# Designing a nanobody against profilin

The target is profilin from Heteroconchia.

Target sequence: MGTLEQMPSSWNEYIGTVLSDSGHVSRSAIYGISDSRKWASSAGFDVTSDEVRSLVVGFTDPSRLWKDGVHLGGRKYTCTRSESSLIVGRESADGNGCVIFRCCKCLVIGTHEGEAHPGGCYSVVTKLGEYLKEHGI

Starting nanobody, with both chains numbered sequentially: EVQLVESGGGLVQPGGSLTLSCAASGSKRPIIDMAWYRQAPGKKRELVAGIWMGKRIKYMDSVKGRFTISRDNAKNSVYLQMNSLRAEDTAVYYCAAVQLTYGSPTLYWGQGTLVTVSS

Co-folded model of the target and the binder:
Amino acid sequence: MGTLEQMPSSWNEYIGTVLSDSGHVSRSAIYGISDSRKWASSAGFDVTSDEVRSLVVGFTDPSRLWKDGVHLGGRKYTCTRSESSLIVGRESADGNGCVIFRCCKCLVIGTHEGEAHPGGCYSVVTKLGEYLKEHGI
Amino acid sequence: EVQLVESGGGLVQPGGSLTLSCAASGSKRPIIDMAWYRQAPGKKRELVAGIWMGKRIKYMDSVKGRFTISRDNAKNSVYLQMNSLRAEDTAVYYCAAVQLTYGSPTLYWGQGTLVTVSS
Repeated sequence: MGTLEQMPSSWNEYIGTVLSDSGHVSRSAIYGISDSRKWASSAGFDVTSDEVRSLVVGFTDPSRLWKDGVHLGGRKYTCTRSESSLIVGRESADGNGCVIFRCCKCLVIGTHEGEAHPGGCYSVVTKLGEYLKEHGI
Repeated sequence: EVQLVESGGGLVQPGGSLTLSCAASGSKRPIIDMAWYRQAPGKKRELVAGIWMGKRIKYMDSVKGRFTISRDNAKNSVYLQMNSLRAEDTAVYYCAAVQLTYGSPTLYWGQGTLVTVSS
């Protein structure tokens, strides 16, 4: 958030301000857990309902994530970390990756490109996710 | 529904200091983001300082080192300490807050408090 910005009044503005403008997240989204509905996404980033349902299942039973990978918008990532509120994936060829945080009612999803961004993407996605979870979202 | 009430504005000499306060009321859910904006006559409203996710602080460049934003979560209040005030800081200052309600962020605005910096 280096420039003068309006306070967000939609989920799209929220992820733009917090995630995209960080400089560490190339694509981002928020999806509802119960209905797999898109609350927000960066332009062109469309995670399918099936992909969202697979992520939700993966938070309680990660066996398929370890075996089949993490799928976001048709791209596959190798699952490298799976915890009760956190899934991390990597695409080894180019240093690309993803971070998914499970809140109470939604998933916060961020991707990064290149090896210089994994820490930054992890940091902003998890901070937003933890904050939403603390507030029952 | 959230109501925001600003206070602390007034007339001050260049180089002087003021503290603005904004209290949020009428809400059972915590306010997640709070910020101060300002609007001078004939200009766009602009972000002065904000606190996102209760912790991430940003300032507009012209106020860095002079203004300090802080928040009291127990009181749902945000403060702006303004030091080394300049004539160009003259504006109506607005409190803004974002509350996460069912399914969507909602942005609330205060009525504004006038700050005049004049010799």

Every structure and every change in binding described here is computed, not measured.

## CDR2 and CDR1

Problem: Indicate whether W52G, in CDR2, is predicted to raise, lower, or preserve binding to the target.

Solution: It lowers predicted binding. Glycine removes a large aromatic side chain, but neither the starting design nor this mutant can be placed reliably on profilin, so contacts cannot explain the loss. The starting design remains the current lead.

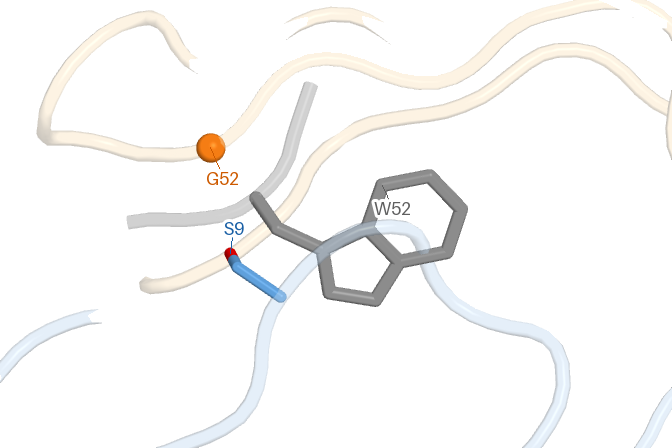
W52G near target Ser9, with the old binder laid onto the new pose, the old side chain in gray, the new residue in orange and the target in blue. In every panel, a dashed line is a polar contact in that particular model; a bond that most other predictions lack is treated as absent in the text.

Problem: Could I32S, in CDR1, give the binder a tighter hold on the target?

Solution: Yes, a tighter hold is predicted. The binder now has a credible position on profilin, with its Ser32 resting against target Tyr131 and making a backbone hydrogen bond to it. A smaller side chain may let the loop approach that ring more closely. I32S is carried forward.

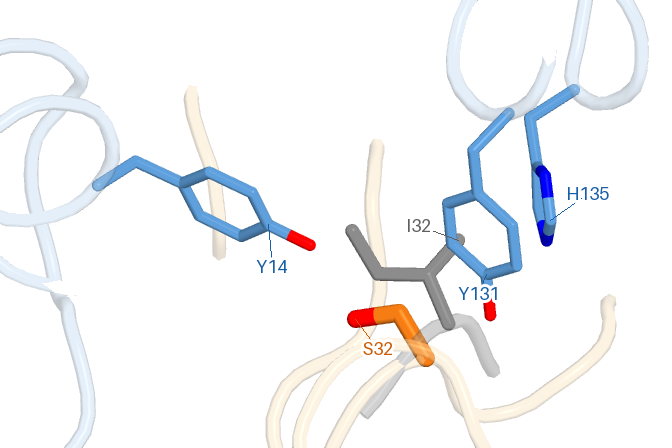
I32S with target Tyr14, Tyr131 and His135.

## The target's aromatic helices

Problem: Does the P105I mutant, in CDR3, represent an improvement in binding?

Solution: Yes, a large predicted improvement. Proline touches target Ser10 and Trp11, while isoleucine also reaches Ser9 and Tyr14, plausibly offering more hydrophobic surface and a freer backbone.

Elsewhere in the binder, Arg56 gains a salt bridge to target Glu5, Thr101 a backbone hydrogen bond to target Trp11, and Tyr102 a contact with target Gly32. Binder Asp33 lets go of target Tyr14, as does binder Trp52 of target Thr17. P105I joins the current lead.

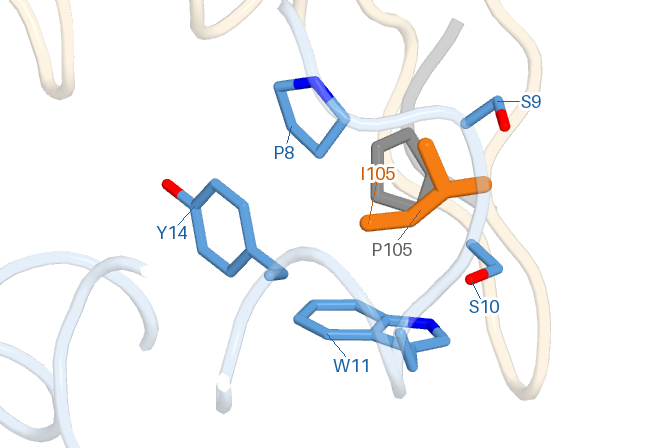
P105I with target Pro8, Ser9, Ser10, Trp11 and Tyr14.

Problem: Does the CDR1 pair P30L and S32I enhance binding?

Solution: No, it sharply reduces predicted binding. Binder Leu30 adds target Ile137 to proline's contact with His135. Binder Ile32 touches target Tyr14 as well as Tyr131, but lacks serine's backbone hydrogen bond.

Although binder Leu47 gains contact with target Glu5, hydrogen bonds from binder Tyr37 and Thr101 to target Gln6 and Trp11 disappear. The added bulk may shift the whole binder, though neither mutation can be blamed alone. Both are dropped.

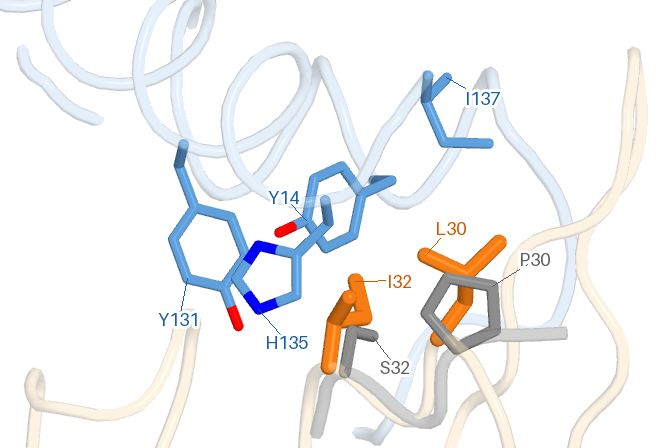
P30L and S32I with target Tyr14, Tyr131, His135 and Ile137.

Problem: For P30G in CDR1 with L100F in CDR3, indicate the direction of any change in binding.

Solution: Upward: predicted binding improves. Binder Leu100 touches only target Trp11 and Ile137, whereas phenylalanine also meets Tyr14, Tyr131, Leu132 and His135. A flat, nonpolar ring seems well suited to this largely aromatic pocket. Binder Gly30 only grazes target His135, where proline rested.

Binder Asp33 regains its hydrogen bond to target Tyr14, while the binder's Ser32 backbone bond and Arg56 salt bridge are lost. The two mutations' contributions cannot be separated here, and both enter the current lead.

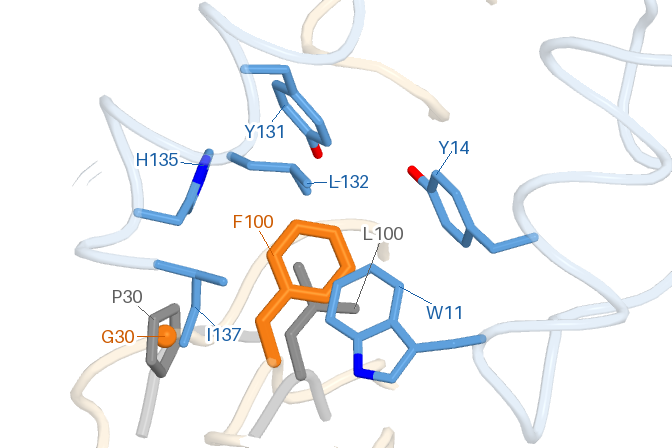
L100F and P30G with target Trp11, Tyr14, Tyr131, Leu132, His135 and Ile137.

## The target's N-terminus and the Trp39 patch

Problem: If we make R56N in CDR2 and A97K in CDR3, do we lose affinity?

Solution: Yes, predicted affinity falls steeply. Binder Arg56 lies against target Met1 and binder Ala97 brushes target Met7, but neither replacement keeps a steady contact. Binder Val98 and Leu107 also lose target Pro8 and Met7, respectively. A long, charged lysine may fit poorly at the base of CDR3, though R56N could share the blame. Neither is kept.

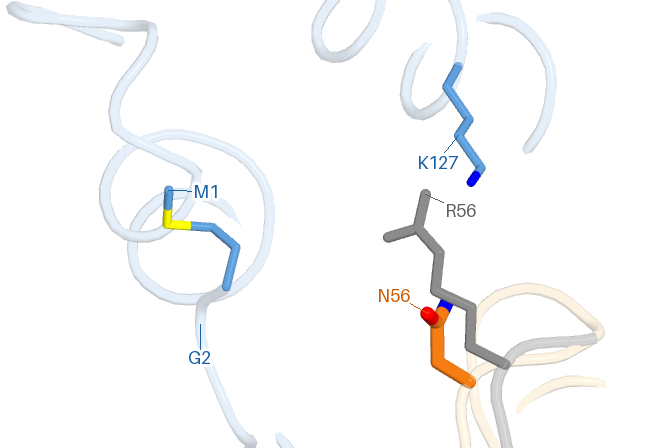
R56N with target Met1, Gly2 and Lys127.

Problem: Indicate whether Y102E, in CDR3, raises, lowers, or preserves binding.

Solution: It roughly preserves predicted binding. Tyrosine sits against target Gly32, Asp35, Trp39 and Lys105 and hydrogen-bonds to Ser34 and Asp35. Glutamate retains only the Trp39 and Lys105 contacts. Its negative charge near that lysine may compensate, although no salt bridge appears. The current lead keeps Tyr102.

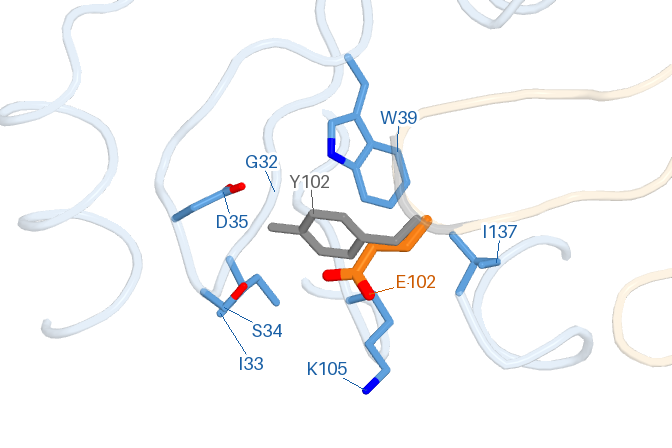
Y102E with target Gly32, Ser34, Asp35, Trp39 and Lys105.

## Around the target's Tyr14 and Tyr131

Problem: Could D33F, in CDR1, give the binder a tighter hold?

Solution: No, the predicted hold is far looser. Binder Asp33 hydrogen-bonds to target Tyr14 and Tyr131, linking two helices. Phenylalanine's side chain cannot make those bonds, which may be why the mutant has no dependable binding position. Aspartate stays.

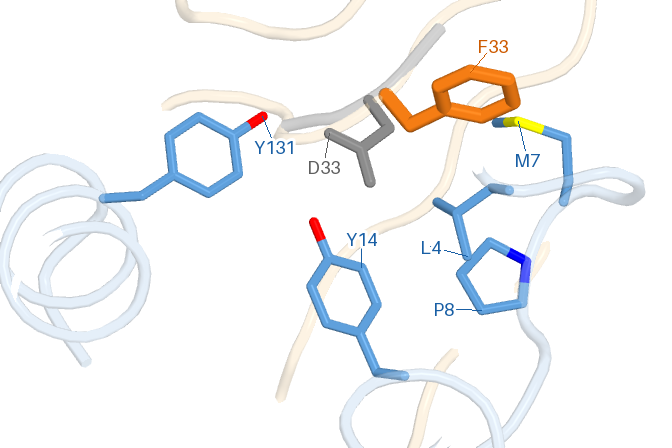
D33F laid onto the earlier design's pose, with target Leu4, Met7, Pro8, Tyr14 and Tyr131.

Problem: Does the CDR3 mutant combining F100W and Y102T represent an improvement?

Solution: No, a large predicted regression. Binder Trp100 touches the same target residues as phenylalanine, while Thr102 keeps only target Trp39 among tyrosine's partners. Binder Ser32 loses target Tyr131 and His135, and binder Asp33 loses its backbone bond to that tyrosine. The larger ring may push CDR1 away, but the losses at position 102 could matter too. Both mutations are discarded.

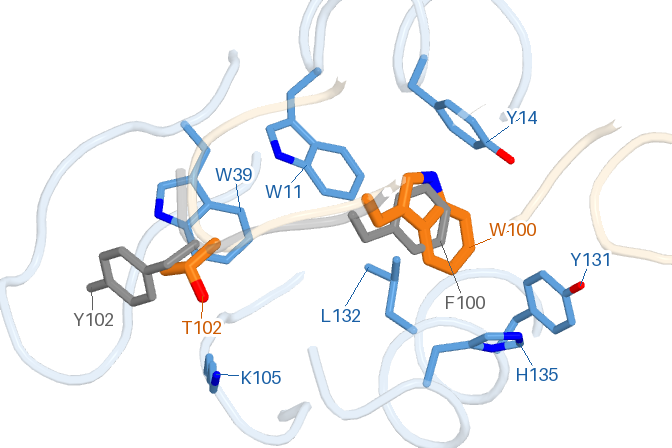
F100W and Y102T with target Trp11, Tyr14, Trp39, Lys105 and Tyr131.

Problem: Does K58Y in CDR2, together with F100L in CDR3, enhance binding?

Solution: No, it reduces predicted binding. Binder position 58 only skims the target's N-terminus with either side chain. Leucine again reaches just target Trp11 and Ile137, and binder Asp33 loses some contacts, though binder Thr101 recovers its backbone bond to target Trp11. An underfilled pocket is the likelier cause, but the pairing prevents a firm assignment. The current lead stands.

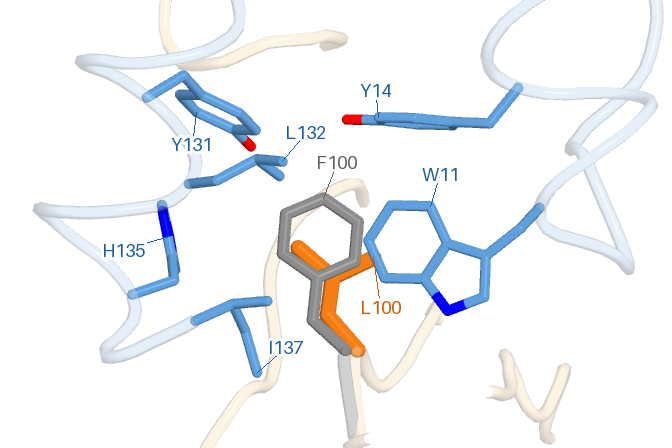
F100L with target Trp11, Tyr14, Tyr131, Leu132, His135 and Ile137.

## Along CDR3

Problem: For the L107R mutant, indicate the direction of any change in binding.

Solution: No directional change is predicted. Leucine touches target Met7. Arginine keeps that contact, hydrogen-bonds to the methionine's backbone and reaches target Pro8 and Ser9, while binder Ala35 loses target Met7. The cost of ordering a flexible, charged side chain may cancel the gains. Leucine stays.

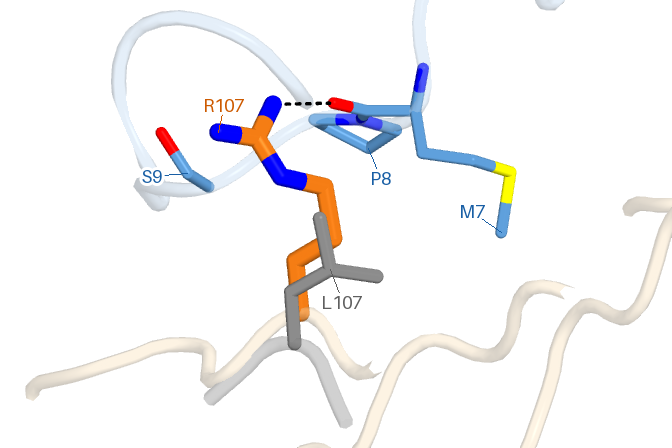
L107R with target Met7, Pro8 and Ser9.

Problem: If we make F100H, do we lose affinity?

Solution: Yes, predicted affinity falls a long way. Phenylalanine fills the pocket bounded by target Trp11, Tyr14 and Tyr131, whereas the histidine mutant cannot be placed with confidence. Histidine is smaller and more polar, suggesting that the pocket needs a hydrophobic ring and that aromaticity alone is insufficient. The current lead keeps Phe100.

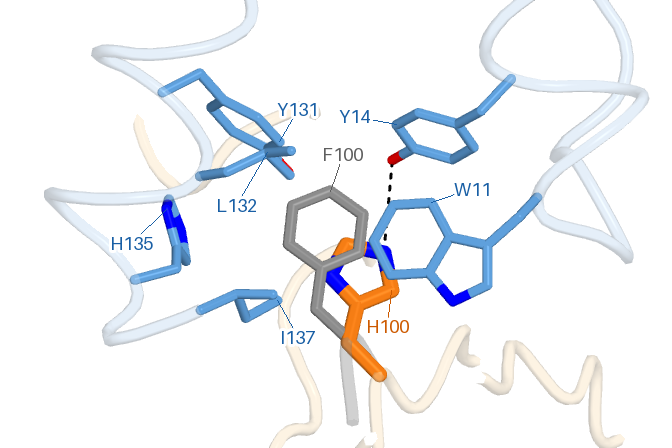
F100H with target Trp11, Tyr14, Tyr131, Leu132, His135 and Ile137.

Problem: Indicate whether Y102N raises, lowers, or preserves binding.

Solution: It lowers predicted binding. Asparagine keeps target Trp39 and Lys105 but loses tyrosine's other contacts, including the hydrogen bonds to target Ser34 and Asp35. Glutamate does the same without penalty, so contacts alone do not explain the difference. Asparagine may simply lack a compensating charge. Tyrosine stays.

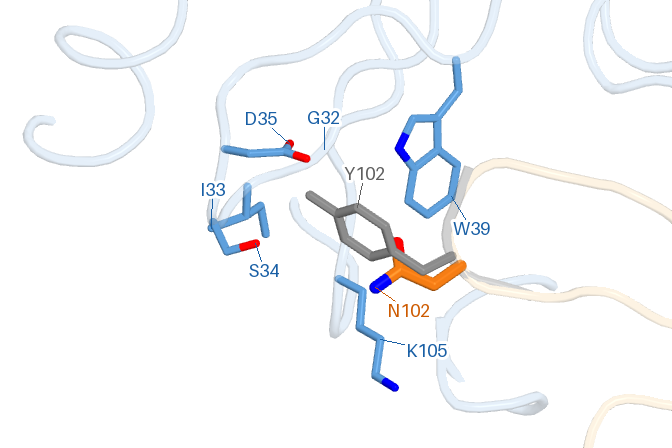
Y102N with target Gly32, Ser34, Asp35, Trp39 and Lys105.

Problem: Could T101G give the binder a tighter hold?

Solution: No, the modelled hold stays similar. Threonine only brushes target Trp11, Trp39 and Ile137, while glycine makes a backbone hydrogen bond to Trp11. The side chain appears to contribute little, and added flexibility may offset the new bond. T101G is not adopted.

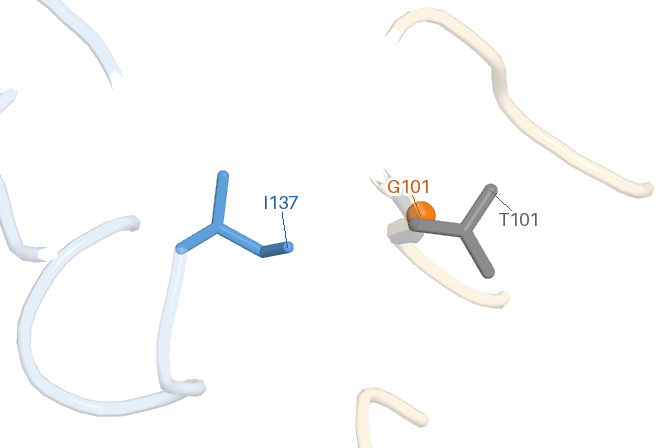
T101G with target Ile137.

Problem: Does the I105W mutant represent an improvement in binding?

Solution: No, a severe predicted regression. Tryptophan keeps isoleucine's contacts with target Ser9, Ser10, Trp11 and Tyr14, and also touches Pro8 and bonds to its backbone. Binder Gly54 gains a backbone bond to target Tyr131, but binder Asp33 loses its own, along with its hold on target Tyr14. The bulky ring seems to gain local contacts at the expense of more valuable ones. Isoleucine stays.

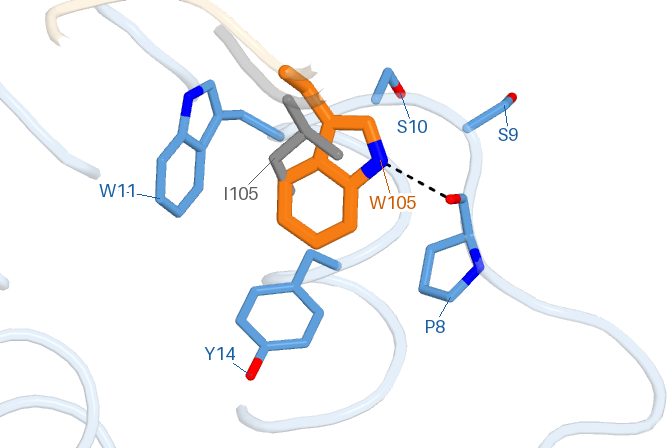
I105W with target Pro8, Ser9, Ser10, Trp11 and Tyr14.

## Beside the target's Tyr131 and Met7

Problem: Does the S32H mutant, in CDR1, enhance binding?

Solution: No, it greatly reduces predicted binding. Histidine touches target Tyr131 and His135 just as serine does. However, binder Asp33 loses its hydrogen bonds to target Tyr131, and binder Phe100 loses target His135. As with isoleucine here, extra bulk probably disturbs the surrounding fit. Serine stays.

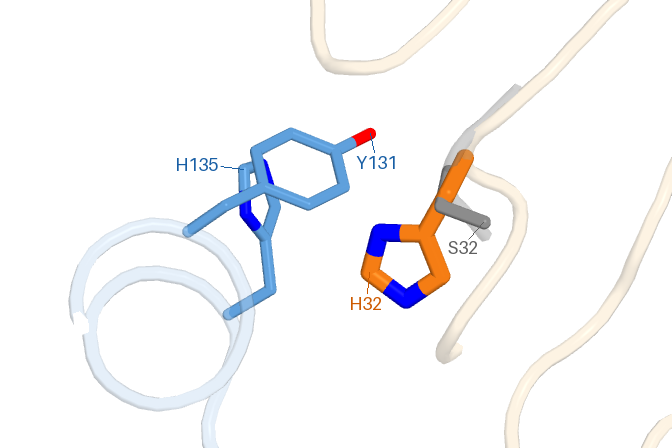
S32H with target Tyr131 and His135.

Problem: For A97Y, at the base of CDR3, indicate the direction of any change in binding.

Solution: Downward: predicted binding deteriorates. Alanine grazes target Met7, whereas tyrosine finds no lasting partner. Binder Arg29 and Leu47 gain contacts with target His135 and Gln6, but binder Ser32 and Val98 lose target Tyr131 and Pro8. The Pro8 contact also vanishes in the mutant containing A97K, suggesting that large residues here displace the loop. Alanine stays.

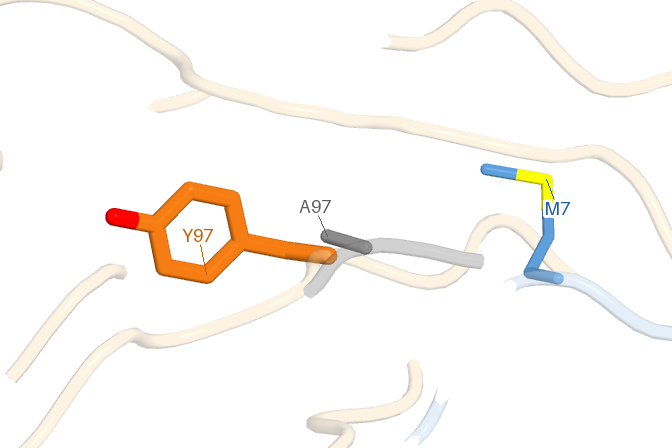
A97Y with target Met7.

Problem: If we make A35T, in CDR1, do we lose affinity?

Solution: Yes, predicted affinity falls. Both alanine and threonine sit against target Met7, so the contacts offer no explanation. A branched, polar side chain may fit less comfortably beside methionine. The current lead is unchanged.

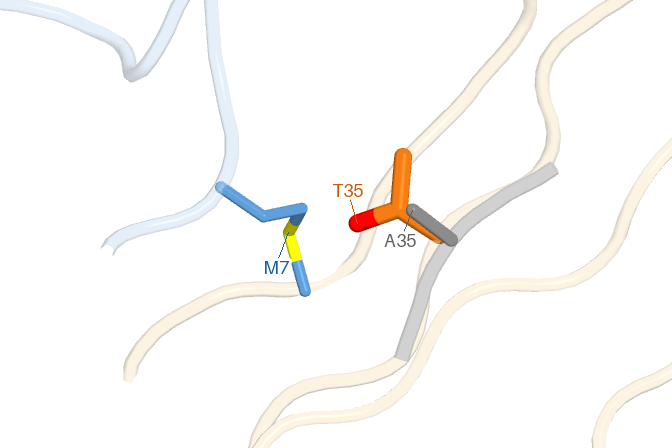
A35T with target Met7.

## What profilin wants from a binder

The best design overall carries P30G, I32S, L100F and P105I. It is predicted to bind far better than the start, and its interface is modelled with confidence.

Final sequence: EVQLVESGGGLVQPGGSLTLSCAASGSKRGISDMAWYRQAPGKKRELVAGIWMGKRIKYMDSVKGRFTISRDNAKNSVYLQMNSLRAEDTAVYYCAAVQFTYGSITLYWGQGTLVTVSS

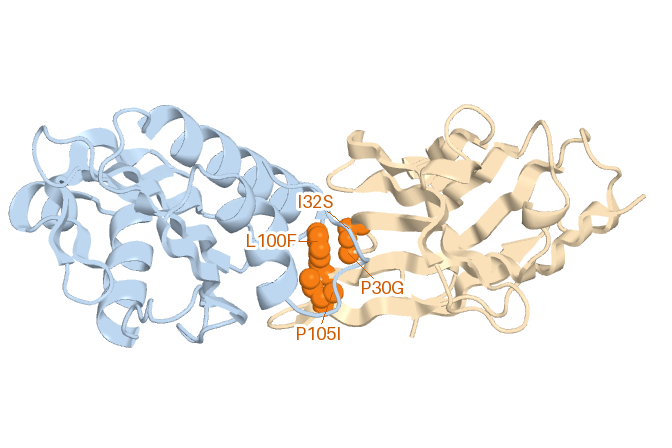
The whole final complex, with profilin in pale blue, the binder in pale orange and side chains that differ from the start as orange spheres.

The predictions favor a hydrophobic center with a polar anchor beside it. Binder Phe100 fills the pocket between the target's helices, binder Ile105 covers target Ser9 to Trp11 and Tyr14, and binder Asp33 hydrogen-bonds to target Tyr14 and Tyr131. Small side chains are favored at binder positions 32, 35 and 97.

Around that center, binder Met53 adds nonpolar contact with the helices, while binder Tyr37, Trp52, Val98 and Leu107 gather around target Met7. The predictions allow some freedom in CDR3: tyrosine or glutamate at 102, threonine or glycine at 101, and leucine or arginine at 107.

They disfavor histidine at binder position 100, and probably leucine and tryptophan too, although those are compared only alongside other mutations. They also argue against phenylalanine at 33, asparagine at 102 and tryptophan at 105. Above all, they favor avoiding bulk that disturbs the bonds between binder Asp33 and the target's tyrosines, even when it adds contacts of its own.